# Side-chain choices in a minibinder for a bacterial HIT domain-containing protein

The target, a bacterial HIT domain-containing protein: MKTLWTPWRMQHVLGEAPKVRGCLFEPDENCPYDPNSLLLYRDSEVIVLLNRFPYANGHLLVAPIRHIACLTELSDGESYALMLMVKRSAAIIKQLFSPAGLNIGCNIGACAGAGIADHLHFHIIPRWQGDHNFMTTLAEVRTIPQHIEDTFNILLPEFQKIEQTQEIA

The starting binder: GEEEEEEVLAIIEEFLESMGLDAEEYEEEIEEMYDFGVEELGLSVEDVAEAMALAEAHIRDVGGATPYQIVLQALLFLKYIAENQ

Modelled complex:
């Protein structure tokens, strides 16, 4: 049986496929800041996660706390807070990893390819010059859990500095 | 068996083609994804299908994947499914 084609998947996903048990961007209040959660930062307006399935080391996700699907649903204040955190997150990536460049963006709506379609989020993807081949890919897969944990531990202190300065205002 | 092997290979081929790649140009990658998912990780047909569906969804969410990143994501989700059984 070919599971890639199933009317069931297109109509209803409760019970037969893992239902997303809550949004990735809405962790519990008590969610720790650790490599298991990959939660780097959360305040009243925005959240930052390290991507568990990175395109590149240091691939970040930045989202509003409110569960909305499109940029046009943001208040002006939410827009400012979101873009400020995208800016701050990009600066941290540049400081710590010195990438050759960054891809920053989001996809909105099913035709744009949003995989977490109902919660707006920005990707921040570090880029380095150079070609990759399949042998490099397989070796990277075997080491990715250690790379993610190490990367998280390097990133977390920089995001914690943001939280401390916000309390002074 | 042989019927399950053919089914898994077809799932992998369909995944690559859905991502815009010509499966005939990636025969070595297809074989290695099969060996990794089935022979090394012990995944069933259903497990491989779930991994490919998750990888496709993630790639479409991020956008802009190179062929390298498409293969990387497929391998990552095969490993993820195996680790969460």
């Amino acid at each position: 049986m070919k599971t890639l084609w199933t009317p069931w998947r297109m109509q209803h996903v409760l019970g037969e496929a893992p239902k997303v048990r809550g949004c990735l961007f809405e962790p519990d209040e008590n969610c720790p800041y650790d490599p298991n959660s990959l939660l780097l930062y959360r305040d009243s307006e925005v959240i930052v996660l390290l991507n568990r399935f990175p395109y590149a080391n240091g691939h970040l996700l930045v989202a509003p706390i409110r569960h909305i699907a499109c940029l046009t649903e943001l208040s002006d204040g939410e827009s400012y807070a979101l873009m400020l955190m995208v800016k701050r997150s990009a600066a941290i990536i540049k400081q710590l990893f010195s990438p050759a460049g960054l891809n920053i963006g989001c996809n909105i709506g099913a035709c744009a390819g949003a995989g977490i379609a109902d919660h707006l989020h920005f990707h921040i993807i570090p880029r380095w010059q150079g070609d990759h081949n399949f042998m490099t890919t397989l070796a990277e897969v075997r080491t990715i859990p250690q790379h993610i944990e190490d990367t998280f531990n390097i990133l977390l202190p920089e995001f914690q500095k943001i939280e401390q300065t916000q309390e002074i205002a | 068996g042989e019927e399950e092997e053919e089914e898994v290979l077809a799932i992998i081929e369909e995944f690559l083609e859905s991502m815009g790649l010509d499966a005939e140009e990636y025969e070595e990658e297809i074989e290695e994804m099969y060996d990794f998912g089935v022979e090394e990780l012990g995944l069933s047909v259903e497990d491989v299908a779930e991994a490919m569906a998750l990888a496709e969804a993630h790639i479409r969410d991020v956008g802009g994947a190179t062929p390298y990143q498409i293969v990387l994501q497929a391998l990552l989700f095969l490993k993820y499914i195996a680790e969460n059984q």

All structures here are predicted, and every binding outcome is computed from them rather than measured.

## Helices 3 and 4 of the binder

Problem: With the starting binder as the reference, indicate whether Arg60Trp/Gln69Tyr raises, lowers or preserves predicted binding.

Solution: It lowers predicted binding sharply. In the reference, Arg60 only grazes the target, while Gln69 rests against target Tyr55. With both aromatic replacements, the binder cannot be placed reliably, so there are no new contacts to show which is responsible.

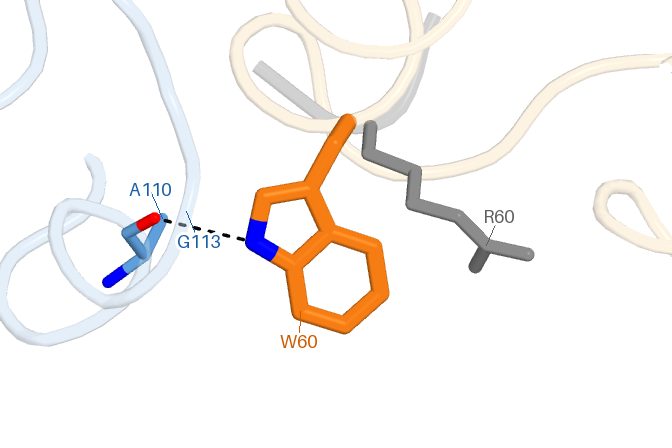
Arg60Trp, with the old side chain gray, the new one orange, and target Ala110 and Gly113 blue. Each close-up shows one of several predicted models, with close polar atoms joined by dashes; a bond that most other predictions lack is treated as absent in the text.

Problem: Is Gln69Asp/Lys79Arg expected to strengthen the binder's hold on the target?

Solution: Yes, predicted binding strengthens, and this design becomes the reference. Asp69 keeps the contact with target Tyr55 and adds a salt bridge to target Arg127. Arg79, like the lysine, lies against target Val141, but it also hydrogen-bonds to that residue's backbone and reaches target Pro145. Either replacement could account for the gain.

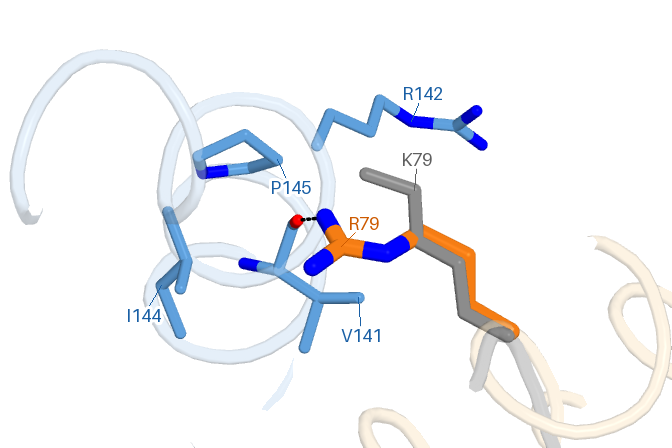
Lys79Arg beside target Val141, Arg142, Ile144 and Pro145.

Problem: Characterise the effect of His58Asn on modelled binding.

Solution: Neutral: modelled binding is about the same, and the reference stays. His58 touches target Phe53 and hydrogen-bonds to its backbone, whereas Asn58 meets target Met10 instead. New contacts elsewhere, with target Trp5 and Tyr55, may offset the loss.

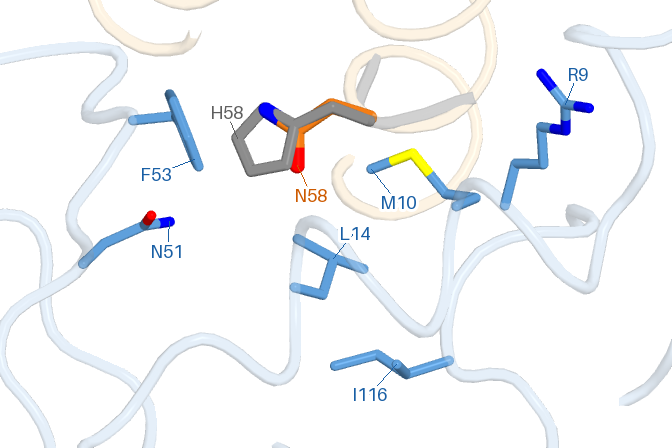
His58Asn among target Met10, Asn51 and Phe53.

Problem: Consider Asp69Ser/Leu72Pro. Does it raise, lower or preserve predicted binding?

Solution: It lowers predicted binding. Ser69 loses the salt bridge to target Arg127, and position 72 moves from target Thr137 to Met135 as the binder shifts. Proline lacks the backbone NH that helices use for hydrogen bonding, so a disturbed helix 4 may compound the lost charge.

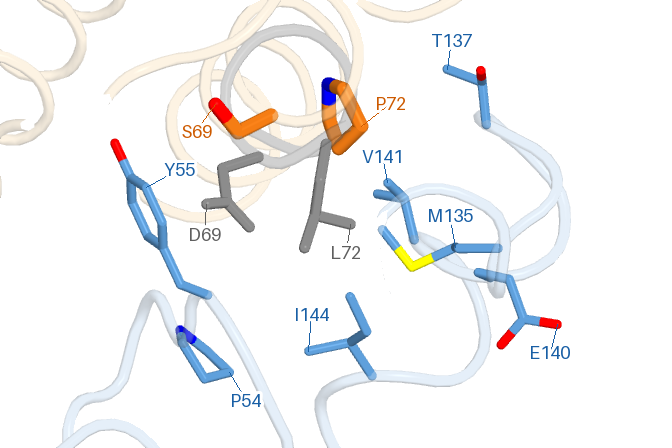
Asp69Ser/Leu72Pro with target Tyr55, Met135 and Thr137.

Problem: Suppose you are deciding whether to order Leu75Pro/Phe77Trp. Is it predicted to bind better or worse than the reference?

Solution: Worse; predicted binding drops. Leu75 nestles among target Phe134, Thr137, Leu138 and Val141, but proline keeps only Leu138 and Val141, and the binder shifts. Trp77 touches target Phe53 as phenylalanine does, making the helical proline the likelier cause, though it is not tested alone.

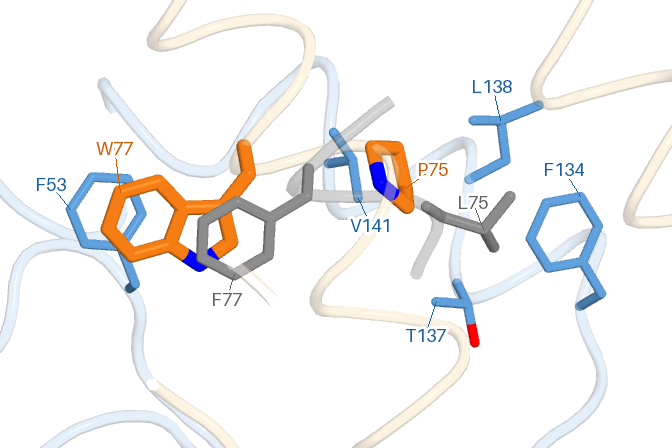
Leu75Pro/Phe77Trp with target Phe53, Phe134, Leu138 and Val141.

## Around target Phe53 and Phe134

Problem: A quick check on Glu32Leu/Tyr80Arg: predicted gain, loss or wash?

Solution: A loss. Glu32 leans on target Phe134, which Leu32 hardly reaches. Arg80 retains the tyrosine's contact with target Phe53 and adds target Leu14, but brings a positive charge close to target Arg52. Repulsion and looser packing are both plausible causes.

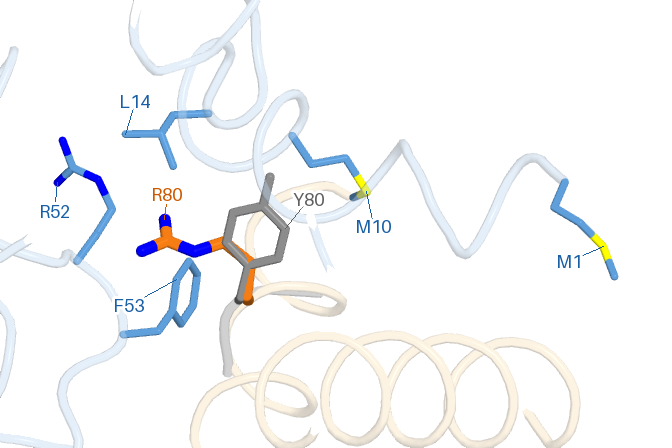
Tyr80Arg near target Leu14, Arg52 and Phe53.

Problem: Indicate whether Ala57Ile/Leu76Ile raises, lowers or preserves computed binding.

Solution: It raises computed binding, and both replacements join the reference. Their own contacts do not explain why: position 57 loses target Ile116, and position 76 keeps target Phe53 and Ile144 but loses Val141. The benefit may be indirect, since binder His58 gains a hydrogen bond to target Asn51 and contact with target Tyr55, while binder Tyr68 reaches target Phe134.

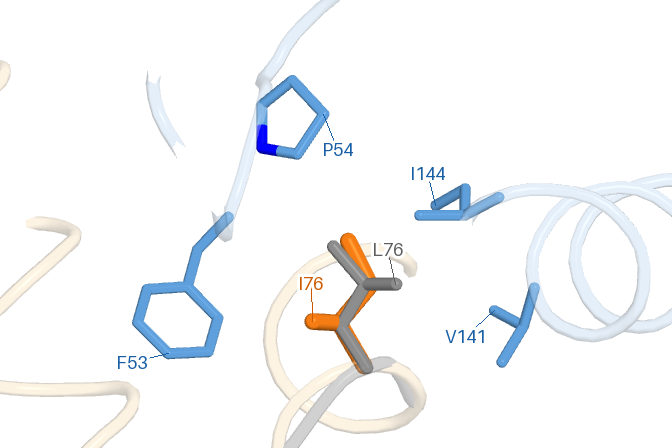
Leu76Ile with target Phe53, Pro54, Val141 and Ile144.

Problem: Does His58Asn/Asp69Glu strengthen the binder's predicted hold?

Solution: No, predicted binding weakens. Glu69 preserves the contact with target Tyr55 and the bridge to target Arg127, but Asn58 gives up the histidine's hydrogen bonds and close packing. His58Asn alone is neutral in the earlier design, so either histidine matters more in this reference or the longer glutamate fits less well.

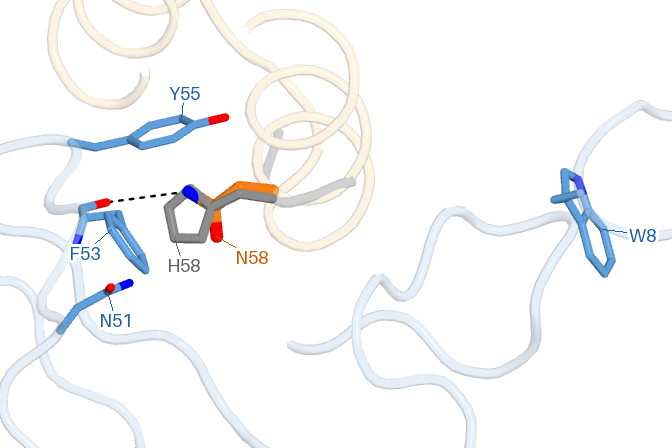
His58Asn with target Trp8, Asn51, Phe53 and Tyr55.

Problem: Characterise the effect of Glu29Ile on predicted binding.

Solution: Neutral: predicted binding hardly changes, and the replacement is not kept. Both side chains touch target Phe134, suggesting that glutamate's carbon stem serves as well as a fully hydrophobic group. The binder shifts, trading some contacts for others.

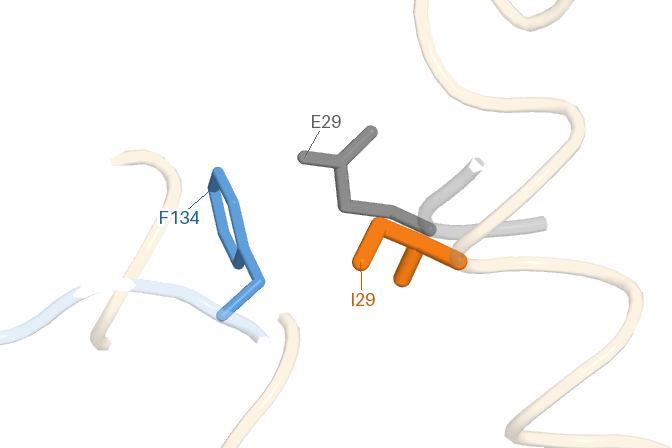
Glu29Ile beside target Phe134.

## The end of binder helix 3

Problem: Consider Arg60Ile. Does it raise, lower or preserve modelled binding?

Solution: It preserves modelled binding, and the reference stands. Arg60 only brushes target Asn107, while Ile60 hydrogen-bonds to it through the backbone, a bond that needs no particular side chain. Elsewhere, binder His58 loses its bond to target Asn51, perhaps cancelling any benefit.

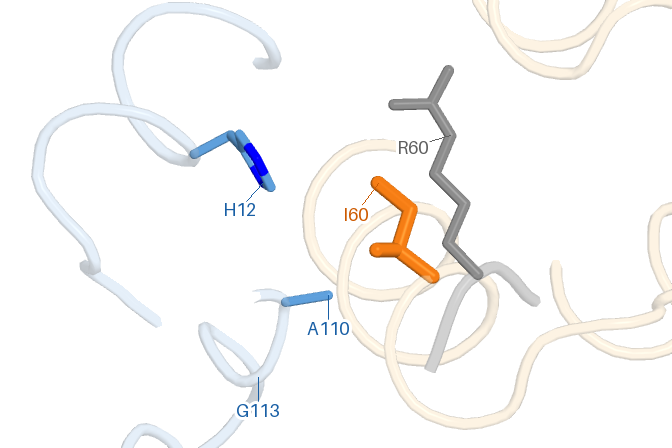
Arg60Ile with target His12, Ala110 and Gly113.

Problem: You are weighing an order for Asp61Leu/Asn84Ser. Is it expected to bind better or worse than the reference?

Solution: Neither; predicted binding is about the same, so the reference is unchanged. Leu61 touches target Ala117 but forfeits the aspartate's hydrogen bonds to target Asn107, His121 and His123. Position 84 makes no lasting contact in either form. New interactions, including a salt bridge from binder Glu50 to target Arg9, may compensate.

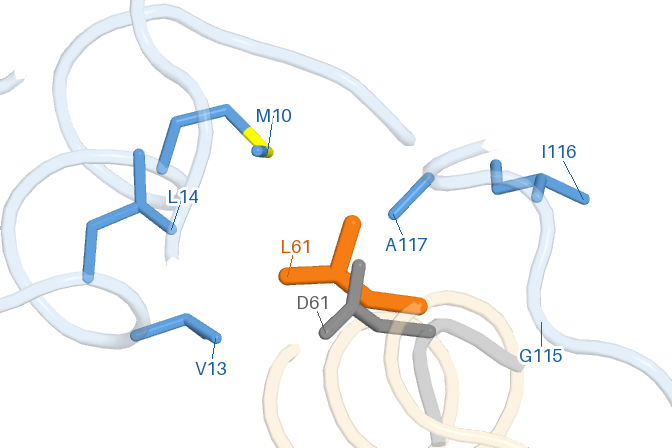
Asp61Leu near target Gly115, Ile116 and Ala117, with the old binder laid onto the new pose.

## Along the target's Phe134 to Pro145 stretch

Problem: A quick check on Tyr68Leu/Leu75Ser: computed gain, loss or wash?

Solution: A loss. Tyr68 spreads across target His132, Asn133, Phe134 and Thr137 and hydrogen-bonds to target Glu140; leucine keeps only His132. Ser75 retains target Val141 but loses Thr137 and Leu138. The smaller side chains probably cover too little of this surface.

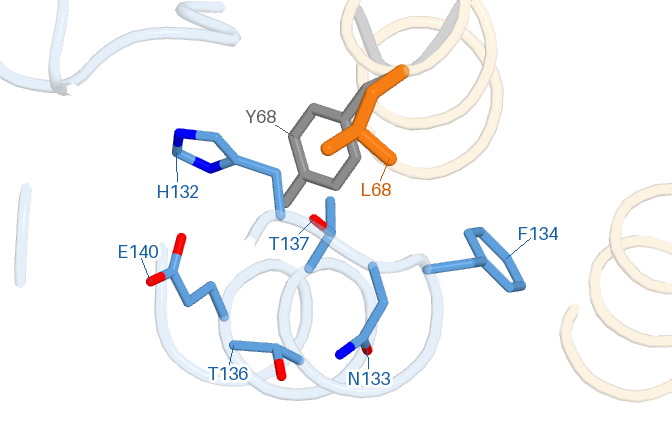
Tyr68Leu with target His132, Phe134, Thr137 and Glu140.

Problem: Indicate whether Ile57Ala/Arg79Glu raises, lowers or preserves predicted binding.

Solution: It lowers predicted binding. Position 57 merely skims target Gly115 either way. Glu79 still touches target Val141, but loses target Pro145 and the hydrogen bonds to the backbone of target Val141 and Arg142. Unlike arginine, glutamate cannot donate to backbone carbonyls, a likely explanation, although Ile57Ala may contribute.

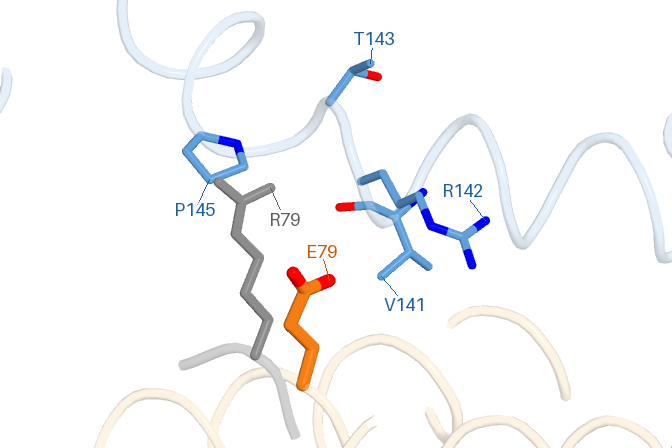
Arg79Glu beside target Val141, Arg142 and Pro145.

Problem: Does Glu40Trp/Asp61Ser strengthen the binder's modelled grip?

Solution: No, modelled binding gets far weaker. Trp40 finds no stable contact to replace glutamate's salt bridge with target Arg142. Ser61 keeps a backbone bond to target Asn107 and adds one to target Gly113, but loses target His121 and His123. The Asp61Leu design tolerates losing those histidines, which points toward position 40, though that design has possible compensations of its own.

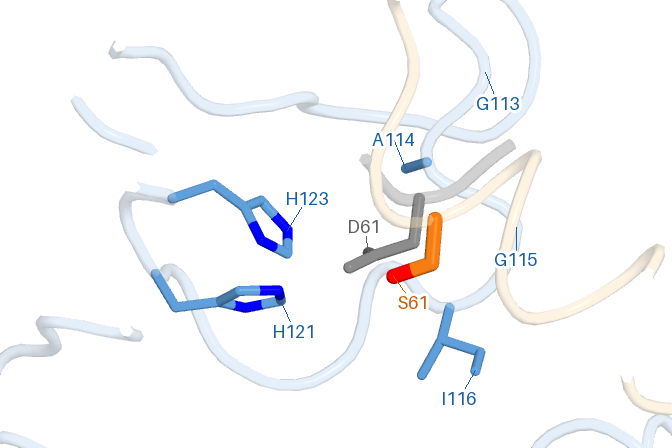
Asp61Ser with target Gly113, His121 and His123.

## The loop between binder helices 3 and 4

Problem: Characterise the effect of Gly64Met on predicted binding.

Solution: Favourable: predicted binding improves, making this the reference. Gly64 scarcely meets target Arg127, whereas Met64 forms a backbone hydrogen bond to it and settles against target Asn103. Neighbouring binder Gly63 gains a backbone bond to target Tyr55. The long, flexible side chain may help seat the loop on the target's strands.

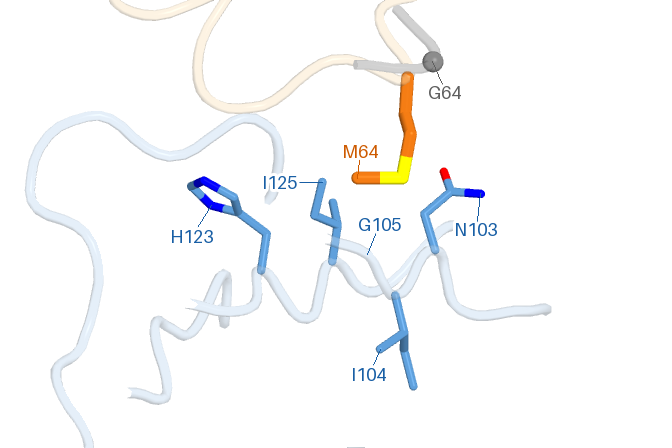
Gly64Met with target Asn103, Gly105, His123 and Ile125.

## The whole interface

The best design overall carries Ala57Ile/Gly64Met/Gln69Asp/Leu76Ile/Lys79Arg and is predicted to bind far better than the start, with a confidently modelled interface.

Its sequence: GEEEEEEVLAIIEEFLESMGLDAEEYEEEIEEMYDFGVEELGLSVEDVAEAMALAEIHIRDVGMATPYDIVLQALIFLRYIAENQ

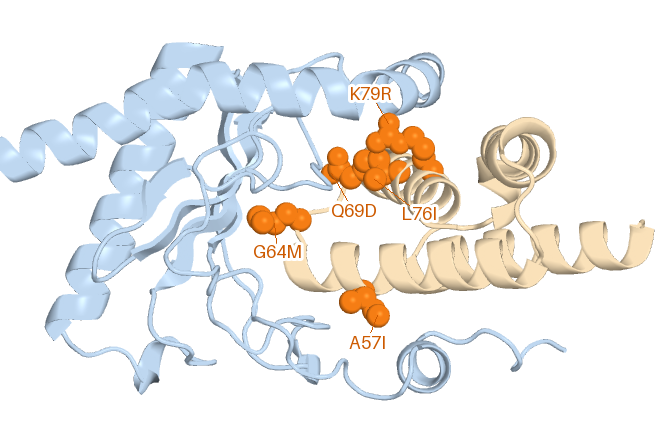
The final complex, with the target pale blue, the binder pale orange and side chains that differ from the start as orange spheres.

The predictions favour a binder that covers the target's hydrophobic surface with helix 4: tyrosine at 68 near target Phe134, leucine at 75 against target Leu138 and Val141, and isoleucine at 76 against target Phe53 and Ile144. Around this packing, they favour aspartate at 69 for target Arg127, glutamate at 40 for target Arg142, and arginine at 79 for the backbone of target Val141. Methionine at 64 is the only gain shown in isolation; the other preferences, including isoleucine at 57, are inferred from paired replacements.

Binder positions 29 and 60 accept isoleucine without benefit. The predictions disfavour designs with proline in helix 4, smaller side chains at 68 and 75, an acid at 79 or a positive charge at 80 beside target Arg52. They disfavour most strongly the pairs that put a bulky aromatic at 40 or 69, where an acid can form a salt bridge.